The target, a bacterial VapC family toxin from a type II toxin-antitoxin system, has this sequence: MKYLLDTHTYLWILFEPENLSKKVLRIVENSENELYMSVASSWEMIIKFKIGKLNLRHSPAKIISESLVAIDCKILEITMAHTFGLLNLPDLHKDPFDRILVCQSNHEKLPIITKDSLITQYKVNAIW

The binder is a nanobody (VHH), and it starts as: EVQLLESGGGLVQPGGSLRLSCAASGFTFDFPRMSWVRQAPGKGPEWVSAISDYEGKTDYADSVKGRFTISRDNSKNTLYLQMNSLRAEDTAVYYCAKRYIVGRRIKEYRGQGTLVTVSS

A model of the two together, with the target as the first chain:
């Protein structure tokens, strides 16, 4: 099975796995599942690190690069088709990173693993 | 390999203070969340406190709030627990703990522990 991680889920897998539900933990620990991290999440993490809202002991670039290997996480690039999906996405909230993740999840048919109630308000296959 | 070494335990009178240290090494990348767990003789383990650098959060069990302070020194890769107003019920072996993912499995390392005895 293939799954898209939202940014908080990705960080929880790395640093605070006790915040994962039993269902999500089971998905993560099954090596037959493929986990994807969007470039959008990398972008969000870098912004938050630079403005002081994400405290990391190492640069986000180092953490992301090493974790992709350590947890066998794949990168999902942002494509033009993903951005075009925003045209028809309702304006339910303003977080551009959440909104592009919803579009990627729908376009790539990747269930998104998220606890964020704002993301689940969209028509998206959300898992928690 | 991950290694955790606790120190700073000892015998102290009620109302006294101790500062525990945990030296950590052997990481391939930094895990920002670390915690203290204690185990009194004949009892199960009890979570005490955690610190996570990535969102600047500290957390405490209700039984120790206001008396214990968790901190870390990133330059020394060392976790601390400042314990004030100690009580007899705080007597336990104290472990520092770190969670990390190995091959997509979540593991928890604990050190050997340091004994804190609170008695007259």
């Amino acid at each position: 099975m293939k799954y898209l991680l939202d940014t908080h889920t990705y960080l929880w897998i790395l640093f605070e796995p006790e915040n994962l539900s039993k269902k999500v933990l089971r998905i993560v620990e099954n090596s037959e599942n493929e986990l994807y991290m969007s470039v959008a999440s990398s972008w969000e993490m870098i912004i938050k690190f630079k403005i002081g809202k994400l405290n990391l002991r190492h640069s986000p670039a180092k953490i992301i690069s090493e974790s992709l290997v350590a947890i066998d996480c794949k990168i999902l690039e942002i494509t033009m088709a993903h951005t075009f999906g925003l045209l028809n996405l309702p304006d339910l909230h303003k977080d551009p990173f959440d909104r592009i993740l919803v579009c990627q999840s729908n376009h790539e048919k990747l269930p998104i693993i998220t606890k964020d109630s704002l993301i689940t308000q969209y028509k998206v296959n959300a898992i928690w | 390999e991950v290694q955790l070494l606790e120190s700073g335990g000892g015998l102290v009178q009620p109302g006294g203070s101790l500062r525990l240290s945990c030296a950590a090494s052997g990481f391939t990348f930094d895990f920002p969340r670390m915690s203290w767990v204690r185990q009194a003789p004949g009892k199960g383990p009890e979570w005490v406190s955690a610190i996570s650098d990535y969102e600047g959060k500290t957390d405490y069990a209700d039984s120790v709030k206001g008396r214990f302070t968790i901190s870390r020194d990133n330059s020394k890769n060392t976790l601390y627990l400042q314990m004030n107003s100690l009580r007899a019920e705080d007597t336990a072996v104290y472990y520092c703990a770190k969670r990390y993912i190995v091959g997509r499995r979540i593991k928890e390392y604990r050190g050997q522990g340091t004994l804190v005895t609170v008695s007259s």

The site takes in the target's stretch from Leu11 to Leu20, a second from Leu25 to Leu35, the loop from Leu54 to Arg57, and Ala70 to Asp72. Residues are numbered sequentially along each chain, without an antibody numbering scheme. All structures and binding effects here are computed estimates that only experiments could confirm. Each variant carries edits to the best nanobody so far, called the parent.

What happens when Arg99His and Arg104Val remove two positive charges from CDR3? The starting design has no reliably modelled position on the target, so neither arginine has known contacts. The variant scores below the parent. It cannot be placed with confidence either, which leaves no contacts to explain the result.

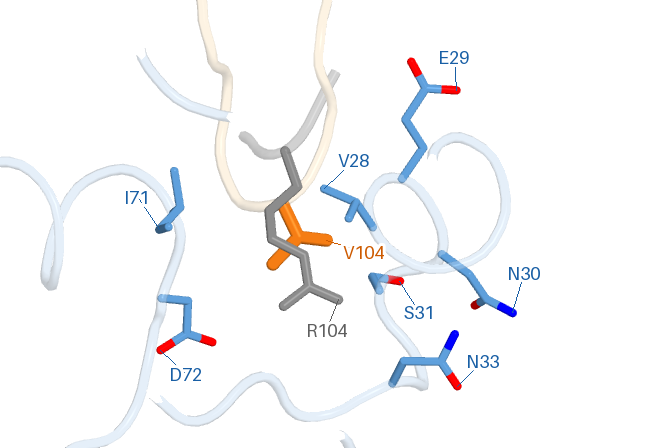
Arg104Val is shown near target Val28, Glu29 and Ile71, with the old side chain gray, the new one orange and target residues blue. Each close-up shows one of several predicted models, with close polar atoms joined by dashes; the text follows the consensus of the predictions, so the two can differ.

How do Arg104Asn and Ile106Trp fare, bringing an amide and a large ring to CDR3 positions with no defined partners? The calculation disfavors them. The binding geometry remains uncertain, and the starting design stays the parent.

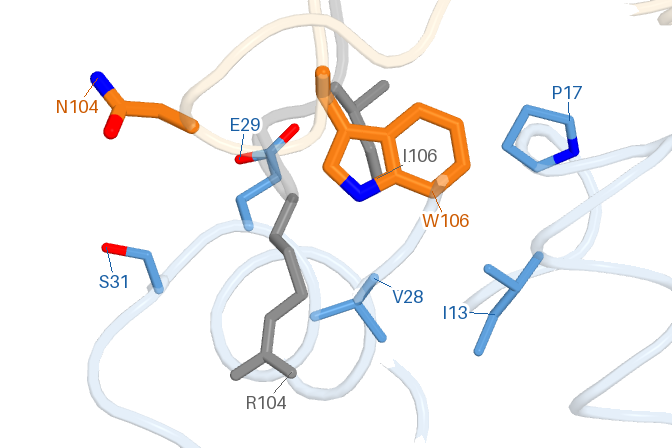
Arg104Asn and Ile106Trp appear near target Ile13, Pro17 and Glu29, with the old binder laid onto the new pose.

What about Tyr54Gly in CDR2 together with Arg104Ile, again with no established contacts to go on? This variant is expected to be a weaker binder. With no dependable pose, the cause stays open.

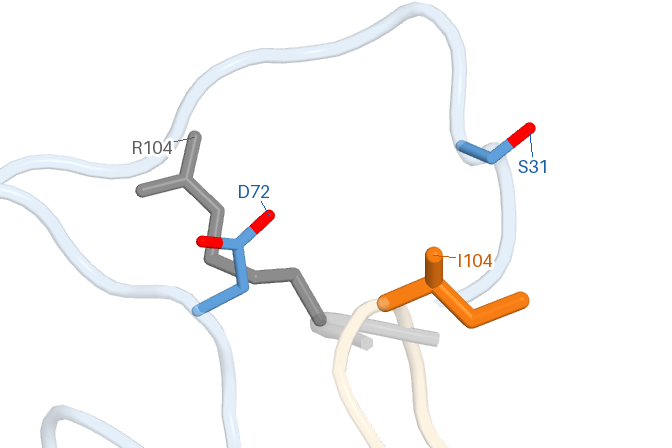
Arg104Ile appears near target Ser31 and Asp72, with the old binder laid onto the new pose.

And what of Thr28Ala in CDR1 with Tyr54Leu, where the old residues likewise have no assigned partners? The variant scores far above the starting design and becomes the parent. A pose now emerges, with binder Leu54 resting against Glu16 and the target's own Leu54, while Ala28 makes no lasting contact. A compact hydrophobic side chain plausibly fits here better than tyrosine, although neither edit is tested alone.

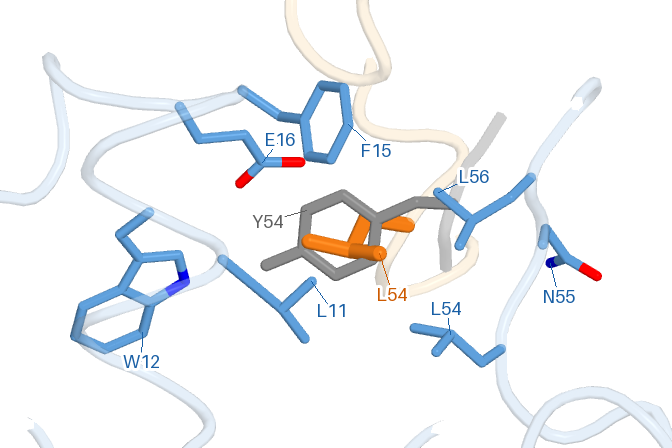
Tyr54Leu is shown with target Trp12, Glu16 and Leu54.

Binder Ser52 hydrogen bonds to target Glu16, while Arg99 lies against Pro17 and Glu18, with a backbone hydrogen bond to the latter. What do Ser52Gln and Arg99Leu do? They are predicted to destabilize the complex greatly. The pose becomes unreliable, perhaps because glutamine is too long for serine's place and leucine offers no positive charge beside Glu18.

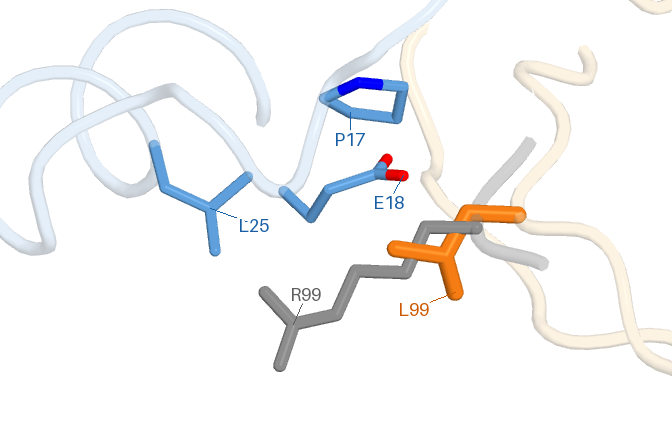
Arg99Leu is shown with target Pro17, Glu18 and Leu25.

In CDR2, Asp53 makes a backbone hydrogen bond to target Asn55, and its neighbor meets target Glu16 and Leu54. How are Asp53Gln and Leu54Asn received? The calculation strongly disfavors them, and the binder has no trustworthy placement. Asparagine is close to leucine in size but polar, so lost hydrophobic packing is one possible cause, and the lost charge at 53 another.

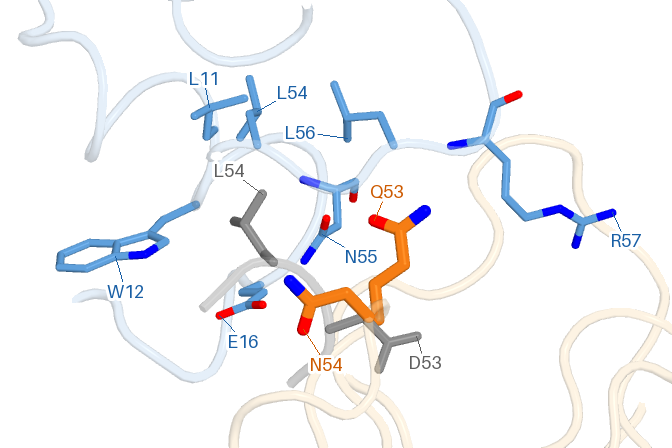
Leu54Asn and Asp53Gln appear near target Trp12, Glu16 and Asn55, with the variant laid onto the earlier design's pose.

What follows from Pro32Gly and Arg99Lys, given that the CDR1 proline leans on target Phe15 and the arginine on Pro17 and Glu18? The variant is expected to be a stronger binder, and both edits are carried forward. Gly32 only grazes Phe15 and Glu16, and Lys99 stays against Glu18. Binder Phe31 gains target Leu56, binder Leu54 trades target Leu54 for Leu11, and Asp53 moves its backbone bond from Asn55 to Glu16, though Lys98 loses a salt bridge to Glu18. Glycine may let the loops resettle while lysine preserves the charge.

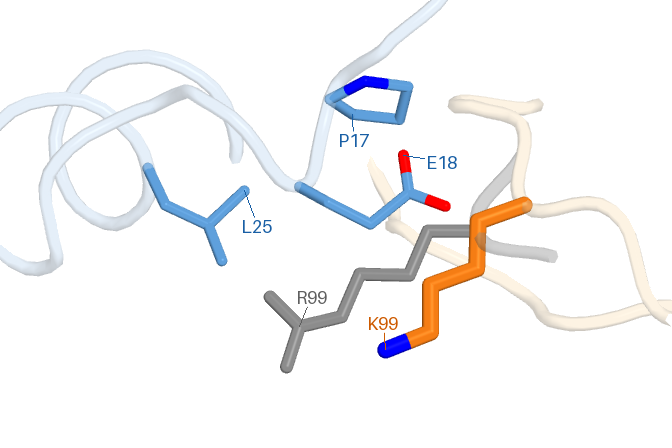
Arg99Lys is shown with target Pro17, Glu18 and Leu25.

Binder Glu55 touches and hydrogen bonds to target Trp12, while Ile106 covers Pro17 and Leu25 and makes a backbone hydrogen bond to Glu29. Where do Glu55Gly and Ile106Pro land? Their variant scores far below the parent, with no credible pose. Glycine has no side chain to offer Trp12, and proline restricts the backbone and lacks an amide hydrogen, so either could be responsible.

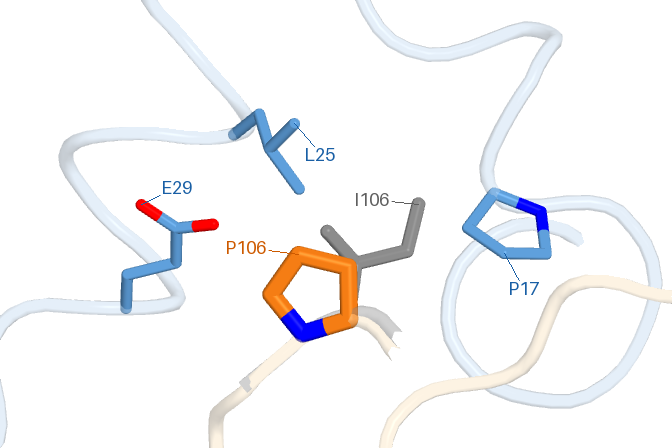
Ile106Pro is shown with target Pro17, Leu25 and Glu29.

What comes of Phe31Asp and Lys57Thr, when the ring contacts target Phe15, Asn55, Leu56 and Arg57 and the CDR2 lysine has no regular partner? The variant scores about level with the parent, which is retained. Asp31 keeps all those neighbors except Asn55, forms a salt bridge with Arg57 and hydrogen bonds to its backbone. That gain may be offset in CDR2, which loses backbone bonds to Glu16 and leucine's contact with Trp12.

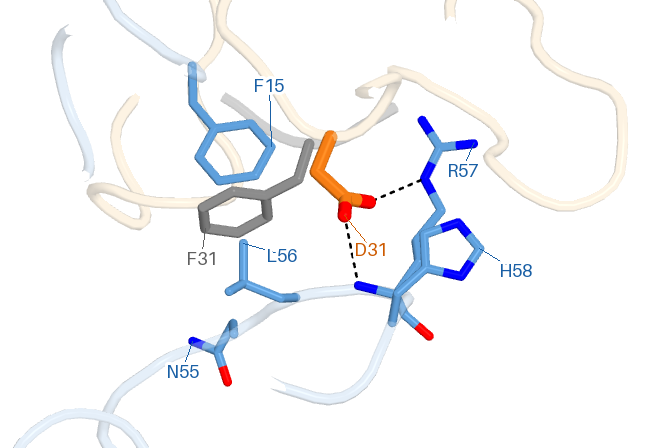
Phe31Asp is shown with target Phe15, Leu56 and Arg57.

Binder Asp30 sits against target Arg57, and Tyr100 just brushes Leu14 and Pro17. What is the effect of Asp30Tyr with Tyr100Met? The pair is predicted to destabilize the complex. The pose shifts, with Tyr30 reaching target His58 and Lys62 and hydrogen bonding to Glu66, while Met100 skims Pro17. The new contacts apparently fail to repay those lost at target Leu56 and Glu16.

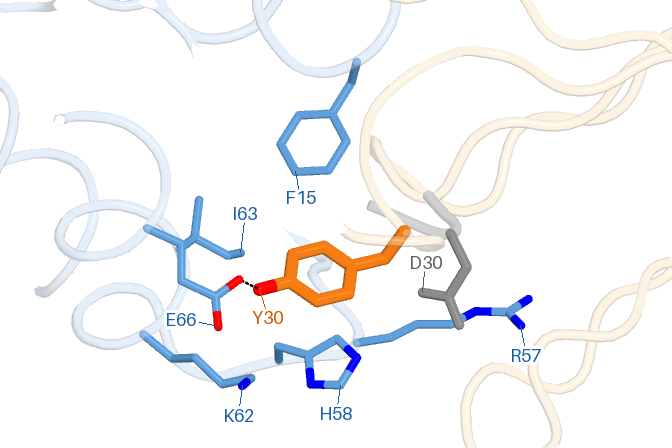
Asp30Tyr is shown with target Arg57, His58, Lys62 and Glu66.

Binder Arg104 hydrogen bonds to the target backbone at Val28, Asn30 and Asn33 and lies along Leu35 and Ile71, while Phe31 spans Phe15 and the Asn55 to Arg57 loop. How do Phe31His and Arg104Gly turn out? A much weaker binder is expected. His31 retains only Arg57, and Gly104 scarcely reaches Val28 and Glu29. Arginine can donate hydrogen bonds to several backbone carbonyls at once, so its removal probably adds to the cost of the thinner packing at 31.

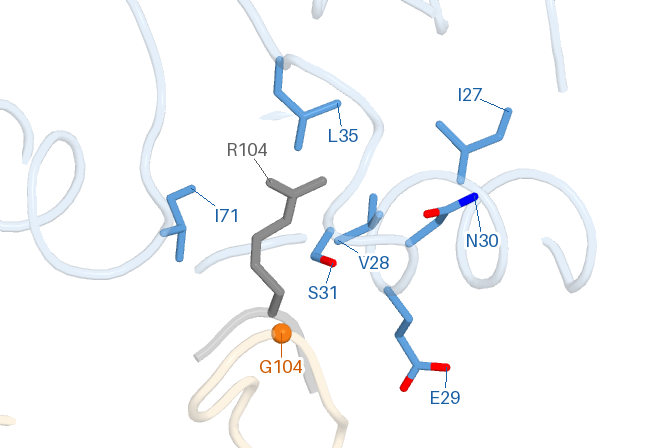
Arg104Gly is shown with target Val28, Asn30, Leu35 and Ile71.

What if Phe31Asp, replacing that same ring beside target Phe15 and Arg57, is paired with Ile106Leu over Pro17 and Leu25? The calculation shows no real preference, and the parent stays. Leu106 reproduces isoleucine's contacts, suggesting that a similar aliphatic side chain serves. Asp31 again forms its salt bridge to Arg57, and CDR2 again gives up contacts with Trp12 and Glu16.

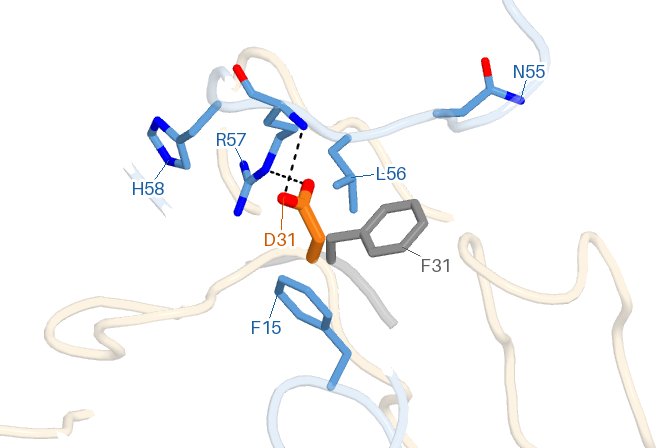
Phe31Asp is shown with target Phe15, Asn55, Arg57 and His58.

Binder Phe29 has no persistent contact, whereas Arg104 holds the target backbone around Asn30. What do Phe29Thr and Arg104Tyr bring? The result scores below the parent. Thr29 also stays clear, and Tyr104 meets target Glu29, Ser31 and Asp72, hydrogen bonding to the last. Its hydroxyl seems an incomplete substitute for arginine's bonds, though the edit at 29 could also disturb CDR1.

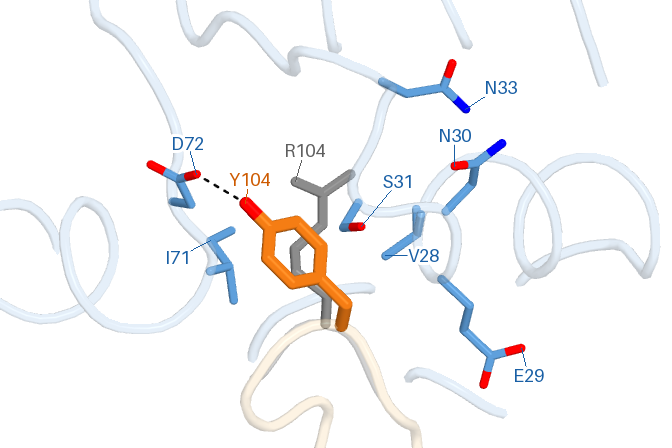
Arg104Tyr is shown with target Glu29, Ser31 and Asp72.

How does the complex respond to Gly32Arg and Lys99Tyr, where glycine lightly touches target Phe15 and Glu16 and lysine rests on Glu18? The calculation disfavors this variant by a wide margin. Arg32 hardly engages Phe15, Tyr99 lies on Pro17 and Glu18, and CDR2 loses backbone bonds to Glu16 and some packing on Trp12. Added bulk may displace that loop, and tyrosine cannot complement the charge of Glu18.

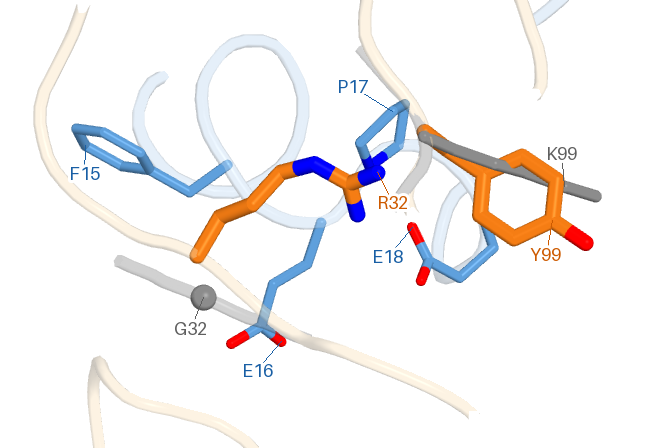
Lys99Tyr and Gly32Arg are shown with target Phe15, Glu16, Pro17 and Glu18.

What about Glu55Leu and Lys99His, which replace a hydrogen bond partner of target Trp12 and the lysine against Glu18? This variant is expected to be a weaker binder. Leu55 makes only glancing contact with Trp12, Glu16 and Asn19, while His99 touches Pro17 and Glu18 and hydrogen bonds to the latter. That bond may not make up for losing both the one to Trp12 and lysine's dependable charge.

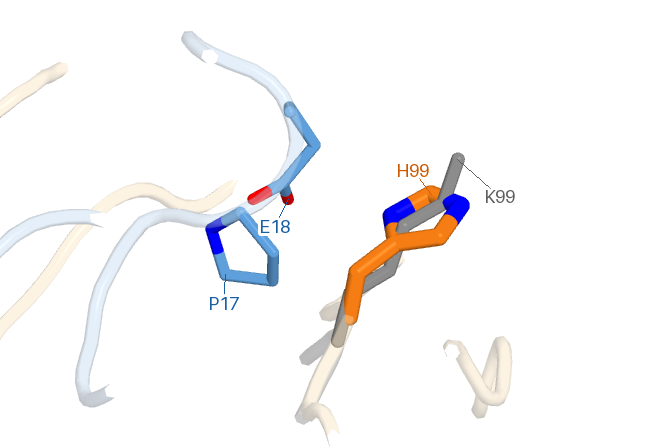
Lys99His is shown with target Pro17 and Glu18.

With Ser52 bonded to target Glu16 and Ile106 covering Pro17 and Leu25, what should Ser52Arg and Ile106Ala do? They are predicted to destabilize the complex severely. Arg52 does form a salt bridge with Glu16, but binder Leu54 comes off Trp12, and Ala106 loses Pro17 while keeping Leu25 and the backbone bond to Glu29. The lost hydrophobic packing probably outweighs the new charge pair.

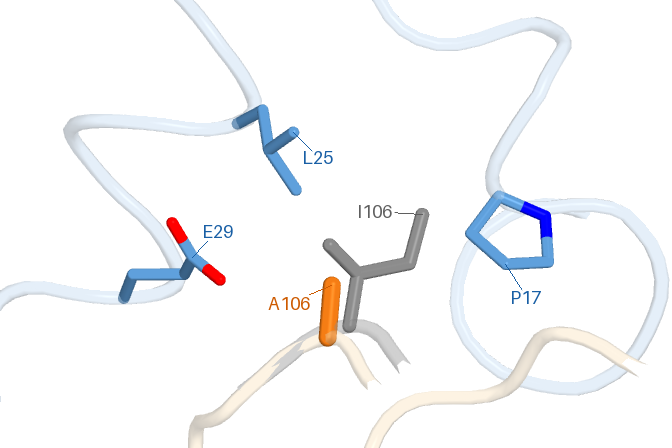
Ile106Ala is shown with target Pro17, Leu25 and Glu29.

Phe27 in CDR1 has no consistent target partner, and Gly103 in CDR3 only brushes target Ala70. What happens with Phe27Trp and Gly103Asn? The variant is favored by the calculation and becomes the parent. Trp27 still has no steady partner and Asn103 still just grazes Ala70, so the contacts do not explain the gain.

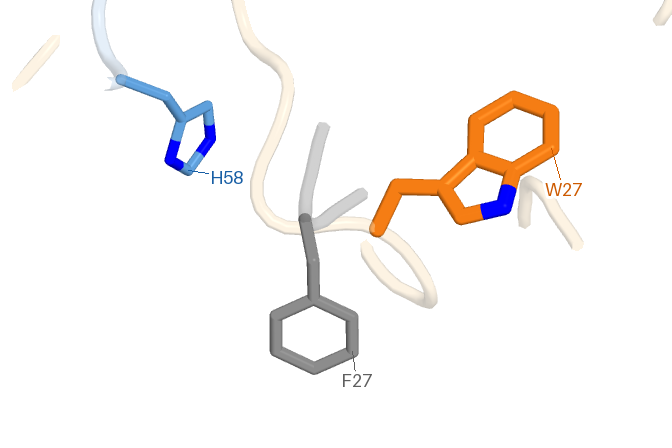
Phe27Trp is shown with target His58.

In this parent, Phe31 contacts target Phe15, Asn55 and Leu56, and Ser52 still bonds to Glu16. How do Phe31Leu and Ser52Gly compare? They score below the parent. Leu31 merely skims Arg57 and Gly52 skims Glu16, while binder Arg33 loses its backbone bond to Glu16 and binder Leu54 leaves Trp12. Both smaller side chains give up direct contacts, so each may contribute.

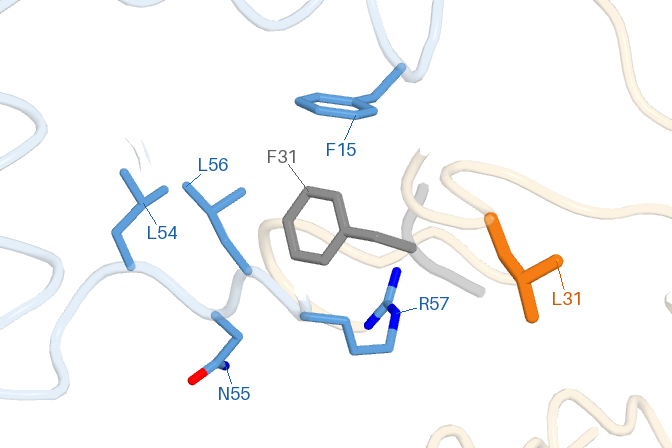
Phe31Leu is shown with target Phe15, Asn55, Leu56 and Arg57.

The best design overall therefore carries Phe27Trp, Thr28Ala, Pro32Gly, Tyr54Leu, Arg99Lys and Gly103Asn. It scores far above the start, and its interface is predicted with moderate confidence.

Its sequence is: EVQLLESGGGLVQPGGSLRLSCAASGWAFDFGRMSWVRQAPGKGPEWVSAISDLEGKTDYADSVKGRFTISRDNSKNTLYLQMNSLRAEDTAVYYCAKKYIVNRRIKEYRGQGTLVTVSS

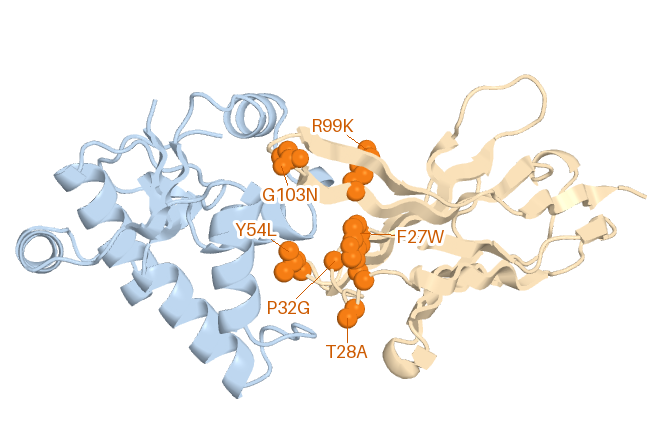
The whole final complex is shown with the target pale blue, the binder pale orange and the side chains that differ from the start as orange spheres.

What, then, does this target want from a binder? Because the edits come in pairs, each preference is an inference. In CDR3, the predictions favor arginine at 104, bonding to the target backbone at Val28, Asn30 and Asn33; every variant that replaces it is disfavored. They also favor a positive side chain such as lysine at 99 beside target Glu18, and isoleucine or leucine at 106 over Pro17 and Leu25. Binder Ile101 adds packing on Ile13 and Pro17.

In CDR2, the predictions favor a small hydrogen bonding serine at 52 and backbone bonds from 53 and 54, all directed at target Glu16, with leucine at 54 against Leu11 and Trp12 and glutamate kept at 55. In CDR1, they favor aspartate at 30 beside target Arg57, glycine at 32, and phenylalanine at 31 against Phe15 and Leu56, where aspartate does about as well.

The calculation argues against bulk at binder positions 32 and 52, uncharged residues at 99 and 104, and proline, alanine or tryptophan at 106. It also gives no net reward to a new salt bridge or hydrogen bond that arrives with a looser hold on the target's Trp12 and Glu16.